Minibinder design against DNA polymerase III subunit chi

The target is DNA polymerase III subunit chi from Alphaproteobacteria.

Target sequence: MTEILFYHCERARPEAVLPVLLERSLARDWRAVVRLPDEAAVRYWDDALWTYADDSFLPHGAGPPAADQPIWLTADETLPPGRQILFSLVAEGVEKGGEGLERIVLLFDEDGAAAARDAWRAVKASGQAATYWRQDPEGRWQKAG

Starting binder sequence: QPSGRVPAQVLLADKNGRPVWYNPVIDLDKSVEENFKKFEKKVSFPEDLEKLKKLIEKVLEEQ

A model of the two together, with the target as the first chain:
């Protein structure tokens, strides 16, 4: 059964959160897909994931030849196979999931909160469970609902 | 003397031996060795360390 987690980025911006979560995913031998709203967002995040730290070294790709990349950035609704985790910055369609996924994480900030609320309702209406997570003052993700 | 930070693309094997693209940012204000030490422990296979060093040397030489 796929876990669906709603990660509310209140204090830290998604640009600070997503790279850490991706590093943790690769450390446990999970291959990831990142779903983004459009190609401009794909180009933005492609660069952001190389520059988030002075020593950034997080392998990822965003083009057709990058199917072998351990982290794949996409704006397409069709997700690549062989991934254990989806990080979505797109709230619409989170309830539809994807074949073989162990976990889906919706990352959202205050600007995305209304869309995240709609996605929460869609997940519940589909009969799936979702959990809501916030960072404590030490930056650790804690279940809040 | 040149200053700044320059992204540079290199194909290295990941921990599973698959060739993947990395784009480390090279600091023009640092030496070859200083830049190399930043990334050397992140390279999965020793065979690729020379590729990383040559990349850094090329970037700094072109400045």
């Amino acid at each position: 059964m796929t876990e669906i987690l709603f990660y509310h980025c209140e204090r830290a911006r998604p640009e600070a959160v997503l790279p850490v979560l991706l590093e943790r995913s690769l450390a446990r031998d999970w291959r990831a897909v990142v779903r983004l709203p459009d190609e401009a967002a794909v180009r933005y995040w492609d660069d952001a994931l190389w520059t988030y730290a002075d020593d950034s070294f997080l392998p990822h790709g965003a083009g057709p030849p990058a199917a072998d990349q351990p982290i794949w950035l996409t704006a397409d609704e069709t997700l690549p196979p062989g991934r254990q985790i989806l990080f979505s910055l797109v709230a619409e369609g989170v309830e539809k999931g994807g074949e073989g996924l162990e976990r889906i994480v919706l990352l959202f900030d205050e600007d995305g909160a209304a869309a995240a609320r709609d996605a929460w309702r869609a997940v519940k209406a589909s009969g799936q469970a979702a959990t809501y997570w916030r960072q404590d003052p030490e930056g650790r993700w804690q279940k809040a609902g | 003397q040149p200053s700044g930070r320059v992204p540079a693309q290199v194909l290295l094997a990941d921990k599973n031996g698959r060739p993947v693209w990395y784009n480390p940012v090279i600091d023009l204000d640092k030496s070859v060795e200083e830049n190399f030490k930043k990334f050397e422990k992140k390279v999965s296979f020793p065979e690729d360390l020379e590729k990383l060093k040559k990349l850094i040397e090329k970037v700094l030489e072109e400045q």

All structures here are predicted, and every outcome rests on a computed score for the interface that no experiment has confirmed.

Trial 1. A8T scores far below the starting design and is dropped. A8, in the binder's first strand, makes no lasting contact with the target, yet with threonine there the model cannot place the binder with confidence. No lost side-chain contact accounts for this. The position may have too little room for a larger, β-branched residue.

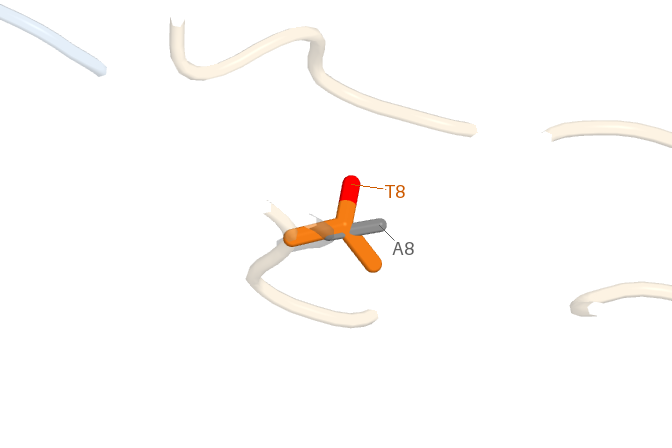
A8T is overlaid on the starting design's pose, with the old side chain gray and the new one orange; target residues, blue in these close-ups, are too distant to appear here. Throughout, dashed lines are the polar contacts of just the one model drawn; only those that persist from model to model count as bonds in the text.

Trial 2. P7R is predicted to stabilize the complex and becomes the baseline, the design on which further changes are made. P7, in the first strand, has no consistent target contact, whereas R7 forms a salt bridge with target D47 and lies against target W50 and T51. Binder A8, Q9 and N23 also gain contacts with W50, while binder K38 loses its packing against target D55. Arginine plausibly suits this target helix because its long stem can cover the tryptophan while its charged tip reaches the aspartate.

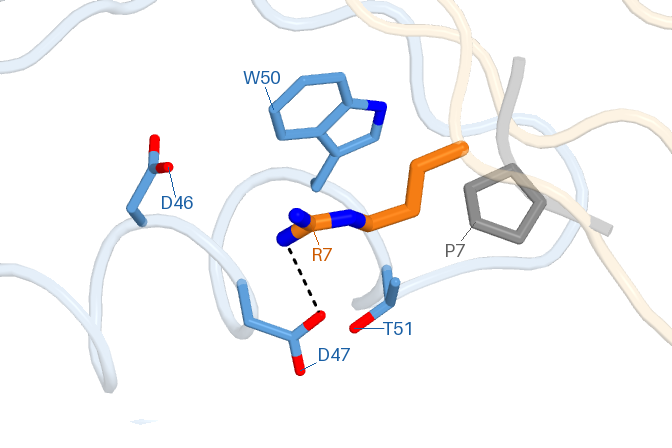
P7R is shown with target D46, D47, W50 and T51.

Trial 3. With V20T the modelled interface improves, and the change is kept. Valine and threonine both rest against target P59 and P70 from the binder's second strand. Elsewhere, binder K38 regains its packing with target D55, and the backbone of binder W21 loses a hydrogen bond to target Q69. The contacts offer no clear cause, though threonine keeps valine's shape and its hydroxyl may suit a partly exposed site.

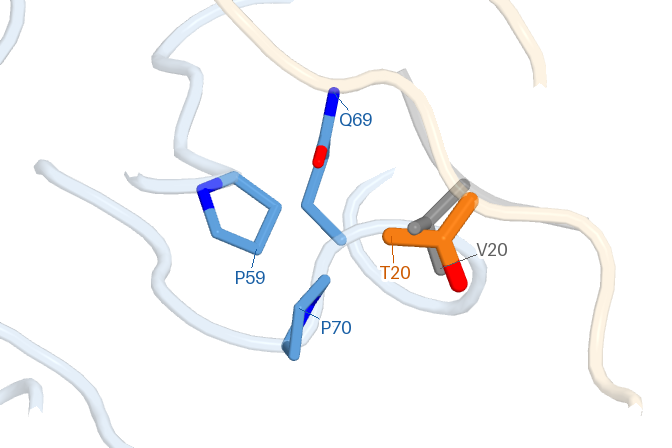
V20T is shown with target P59, Q69 and P70.

Trial 4. R5N is inferior by the score, so R5 stays. This first-strand arginine only grazes target T51 and A53, and asparagine makes no persistent contact. Binder K38 also stops packing against target D55, and binder V43 against target F57. With so slight a direct contact, the arginine's value may lie in a long, positive side chain near an acidic part of the target.

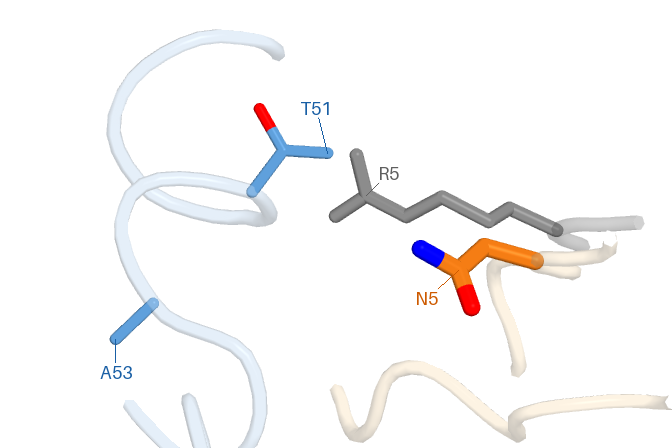
R5N is shown with target T51 and A53.

Trial 5. Y22R brings a large predicted loss and is discarded. Y22, in the second strand, lays its ring against target F57 and P59, and the arginine variant has no reliable docked position. A flexible, charged side chain is probably a poor substitute for a flat ring on this nonpolar patch.

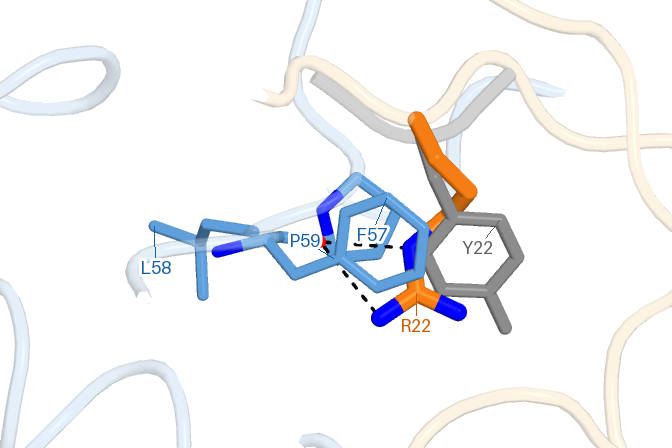
Y22R is shown with target F57, L58 and P59.

Trial 6. P24R is predicted to destabilize the complex substantially and is not kept. P24, in the second strand, touches target F57 and hydrogen bonds through its backbone to target W50. Arginine still touches F57, but that hydrogen bond disappears, as do those from the backbones of binder A8 and N23 to W50. Binder R7 leaves target T51, and N23 gains a backbone pairing with target L58. A long, charged residue may be hard to accommodate beside the target's aromatic rings.

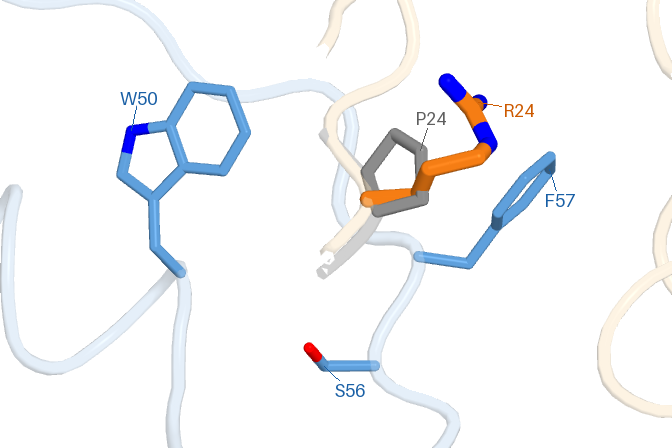
P24R is shown with target W50, S56 and F57.

Trial 7. W21L yields a predicted gain and enters the baseline. Despite its size, this second-strand tryptophan only brushes target P59, H60 and Q69. Leucine sits against target D68, and their backbones form a hydrogen bond. Binder N23 gains a hydrogen bond to the backbone of target L58, while binder V43 loses contact with target F57. Removing the bulky indole may let the strand settle closer to the target loop.

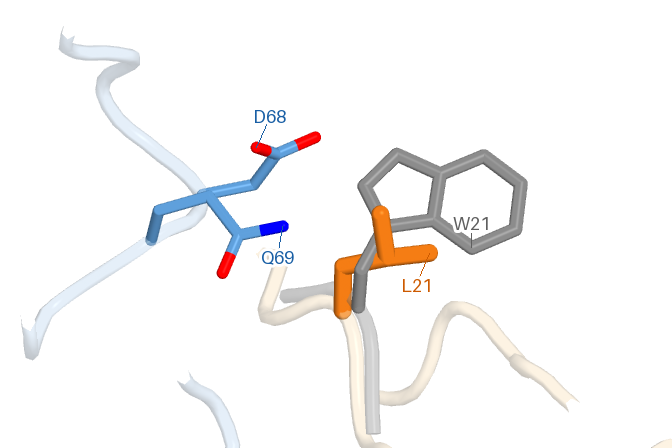
W21L is shown with target D68 and Q69.

Trial 8. Y22I scores far below the baseline, and the tyrosine is retained. Its packing against target F57 and P59 again gives way to a complex that cannot be modelled confidently. Since isoleucine and arginine both fare badly, hydrophobicity alone seems insufficient here, and the shape and reach of the aromatic ring probably matter.

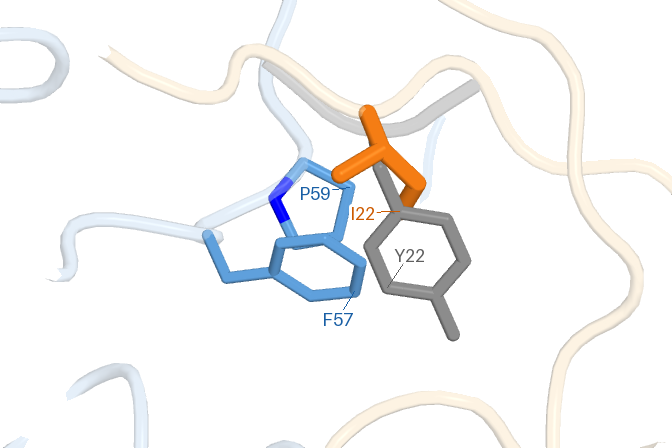
Y22I is shown with target F57 and P59.

Trial 9. With K30L the modelled interface deteriorates, and the change is dropped. Neither residue in this binder loop makes regular contact with the target. Binder K38 loses its salt bridge with target D54, although binder D27 is also relieved of a like-charge approach to D54. The effect appears indirect, and may come from removing a positive charge near an acidic loop or from a shift in the binder's own fold.

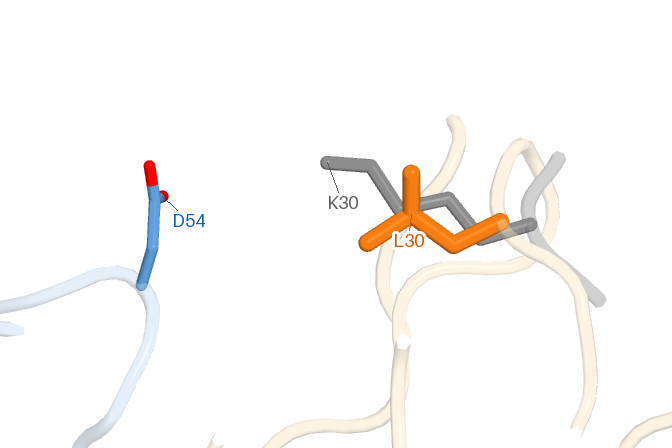
K30L is shown with target D54.

Trial 10. A8G scores about level with the baseline, which keeps its alanine. The backbone hydrogen bond from position 8 to target W50 is lost, along with binder Q9's packing and N23's backbone hydrogen bond to the same tryptophan. Binder R7 trades its salt bridge with target D47 for one with D46 and hydrogen bonds to target H60, while N23 pairs with the backbone of target F57. These exchanges seem to balance. Together with A8T, this suggests that position 8 needs to be small.

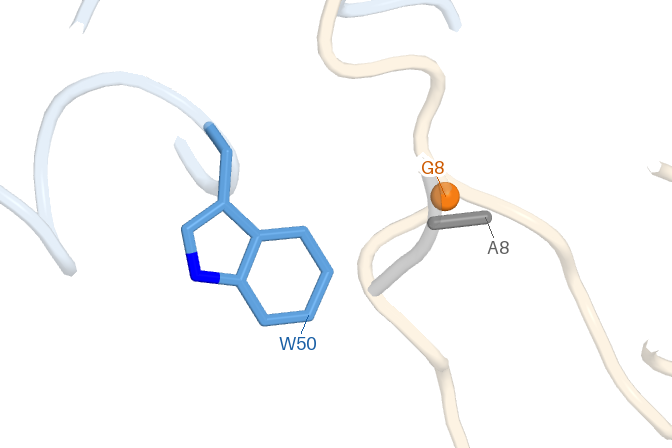
A8G is shown with target W50.

Trial 11. K38Y leaves the score essentially unchanged and is not adopted. From the binder's first helix, K38 packs against target D54, forms a salt bridge with it and hydrogen bonds to its backbone. Tyrosine gives up the polar interactions but lies across both D54 and D55. Binder R5 gains a hydrogen bond to the backbone of target T51, N23 alters its bonding to target L58, and V25 loses contact with target W50 and T51. The K38 salt bridge thus appears replaceable, at least by a residue that covers the same loop.

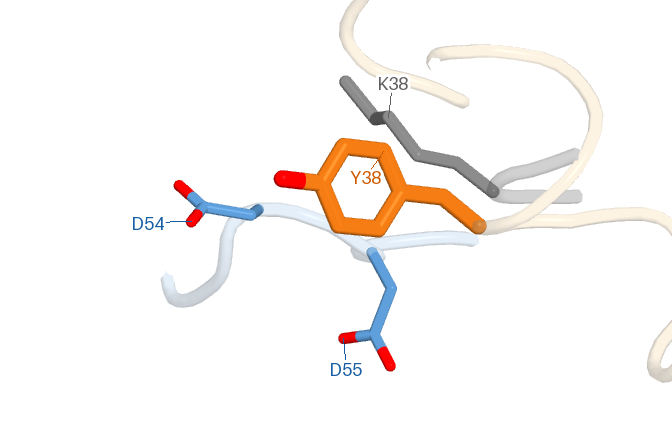
K38Y is shown with target D54 and D55.

Trial 12. R7P, which restores the starting residue, is far inferior by the score and is discarded. Proline touches target W50 but loses the arginine's salt bridge with target D47 and its packing against T51. The backbone of binder A8 also loses its hydrogen bond to W50. This agrees with trial 2 and suggests that the arginine's reach and charge still matter after the intervening changes.

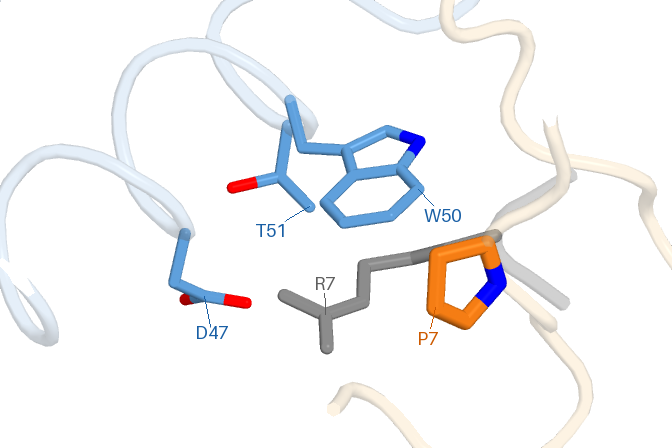
R7P is shown with target D47, W50 and T51.

Trial 13. R7L and V25L together are predicted to destabilize the complex, and neither is kept. L7 preserves the packing against target W50 and T51 but cannot form the salt bridge with D47. In the second strand, V25 touches both W50 and T51, whereas L25 touches only T51. Binder A8, Q9 and N23 lose contacts with W50, while binder R5, K15 and Y22 gain contacts with target D54, L26 and W50, respectively. The missing charge at position 7 is a plausible cause, but its effect cannot be separated from that of V25L.

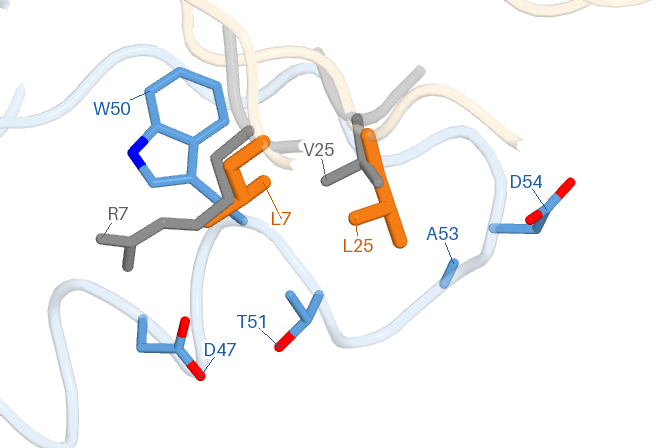
R7L and V25L are shown with target D47, W50, T51, A53 and D54.

Trial 14. L11F causes a large predicted loss and is dropped. L11, in the first strand, rests against target D68, whereas phenylalanine finds no stable contact. Binder A8 loses its backbone hydrogen bond to target W50, and binder V25 its packing against target T51. These modest differences do not fully explain the size of the loss; the larger, rigid ring may disturb how the binder's strands sit.

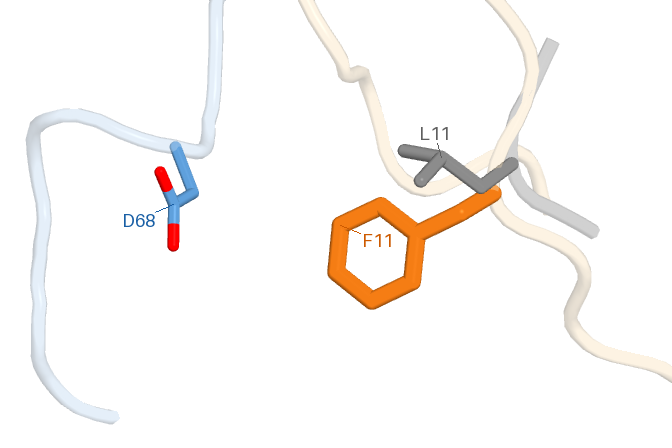
L11F is shown with target D68.

Trial 15. L21Y is indistinguishable from the baseline by the score, so leucine stays. The leucine's packing and backbone hydrogen bond with target D68 are replaced by similar contacts with the neighboring Q69. Position 21 therefore accepts an aromatic residue, and what seems to count is lying snugly against this loop, which the tryptophan did not do.

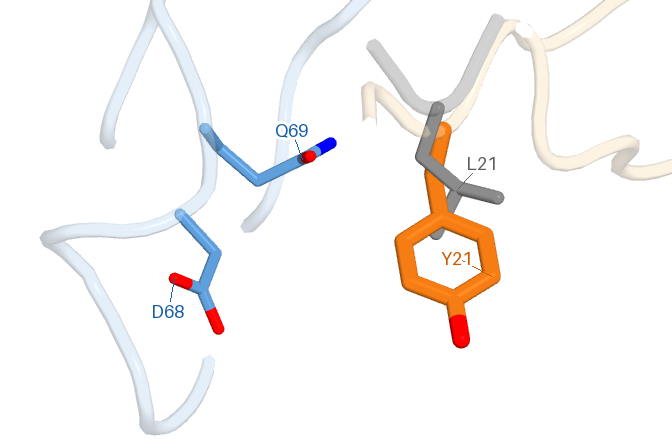
L21Y is shown with target D68 and Q69.

Trial 16. With R5H and P24E together, the modelled interface deteriorates sharply, and both are discarded. R5 had light contact with target T51, A53 and D54, while P24 touched target F57 and hydrogen bonded to W50. The variant has no dependable pose in which to read new contacts. Losing an arginine and adding a glutamate could both be unfavorable near the target's aspartates, but neither change can be singled out.

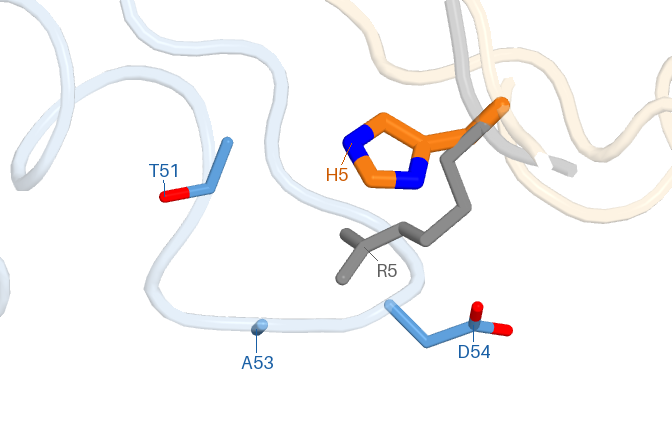
R5H is overlaid on the baseline's pose, with target T51, A53 and D54.

Trial 17. P24A and Q63N together are superior by the score, and both are kept. Alanine maintains the contact with target F57 but loses the proline's backbone hydrogen bond to W50. Position 63, the binder's C-terminus, has no regular target contact before or after. Binder R5 gains a salt bridge with target D54, V10 packs against F57, and N23 pairs with the backbone of target L58. Binder A8 and N23 lose their backbone hydrogen bonds to W50, and V25 leaves target T51. Its location makes P24A the likelier contributor, though it is not tested alone. Since the same W50 hydrogen bonds vanish with P24R, side-chain size or charge probably explains the different outcomes better than those bonds do.

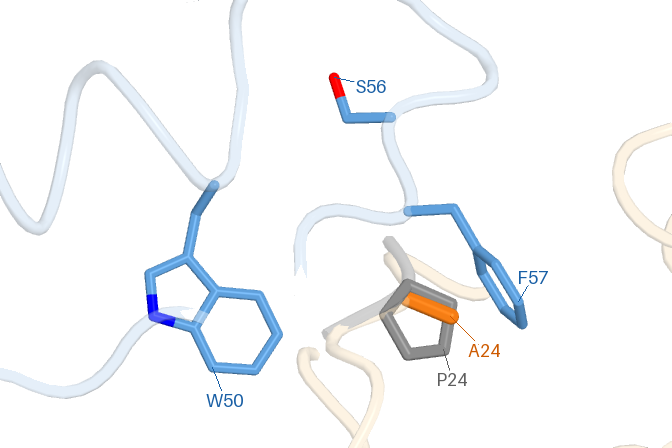
P24A is shown with target W50, S56 and F57.

The best design overall comes from trial 17 and carries P7R, V20T, W21L, P24A and Q63N. It scores far above the starting design, and its interface is predicted with confidence.

Final binder sequence: QPSGRVRAQVLLADKNGRPTLYNAVIDLDKSVEENFKKFEKKVSFPEDLEKLKKLIEKVLEEN

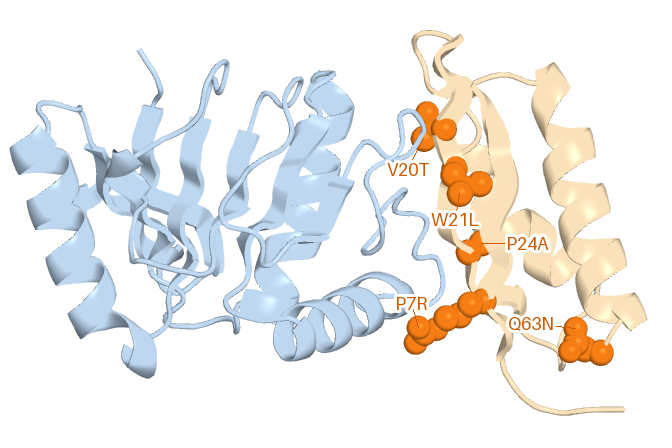
The final complex is shown with the target pale blue, the binder pale orange and the side chains that differ from the start as orange spheres.

The predictions favor a binder that covers the target's nonpolar patch at W50, F57 and P59. Binder V10, L12, Y22, A24, F39 and K42 surround F57, while R7, Q9, N23 and V25 meet W50, and N23 also hydrogen bonds to target L58 and H60. Of the residues tried, the preferences are tyrosine at 22, small side chains at 8 and 24, and leucine at 11. Threonine is favored at 20, against target P59 and P70, and leucine or tyrosine at 21.

Around this patch, the predictions favor positive side chains facing the target's aspartates: binder R7 at D47, R5 and K38 at D54, K42 at D55 and K15 at D29. R7 has the strongest support, K38 can give way to tyrosine, and K15 and K42 are untested. The changes to avoid are threonine at 8, phenylalanine at 11, arginine or isoleucine at 22, arginine and possibly glutamate at 24, and removal of the positive charge at 5, 7 or 30.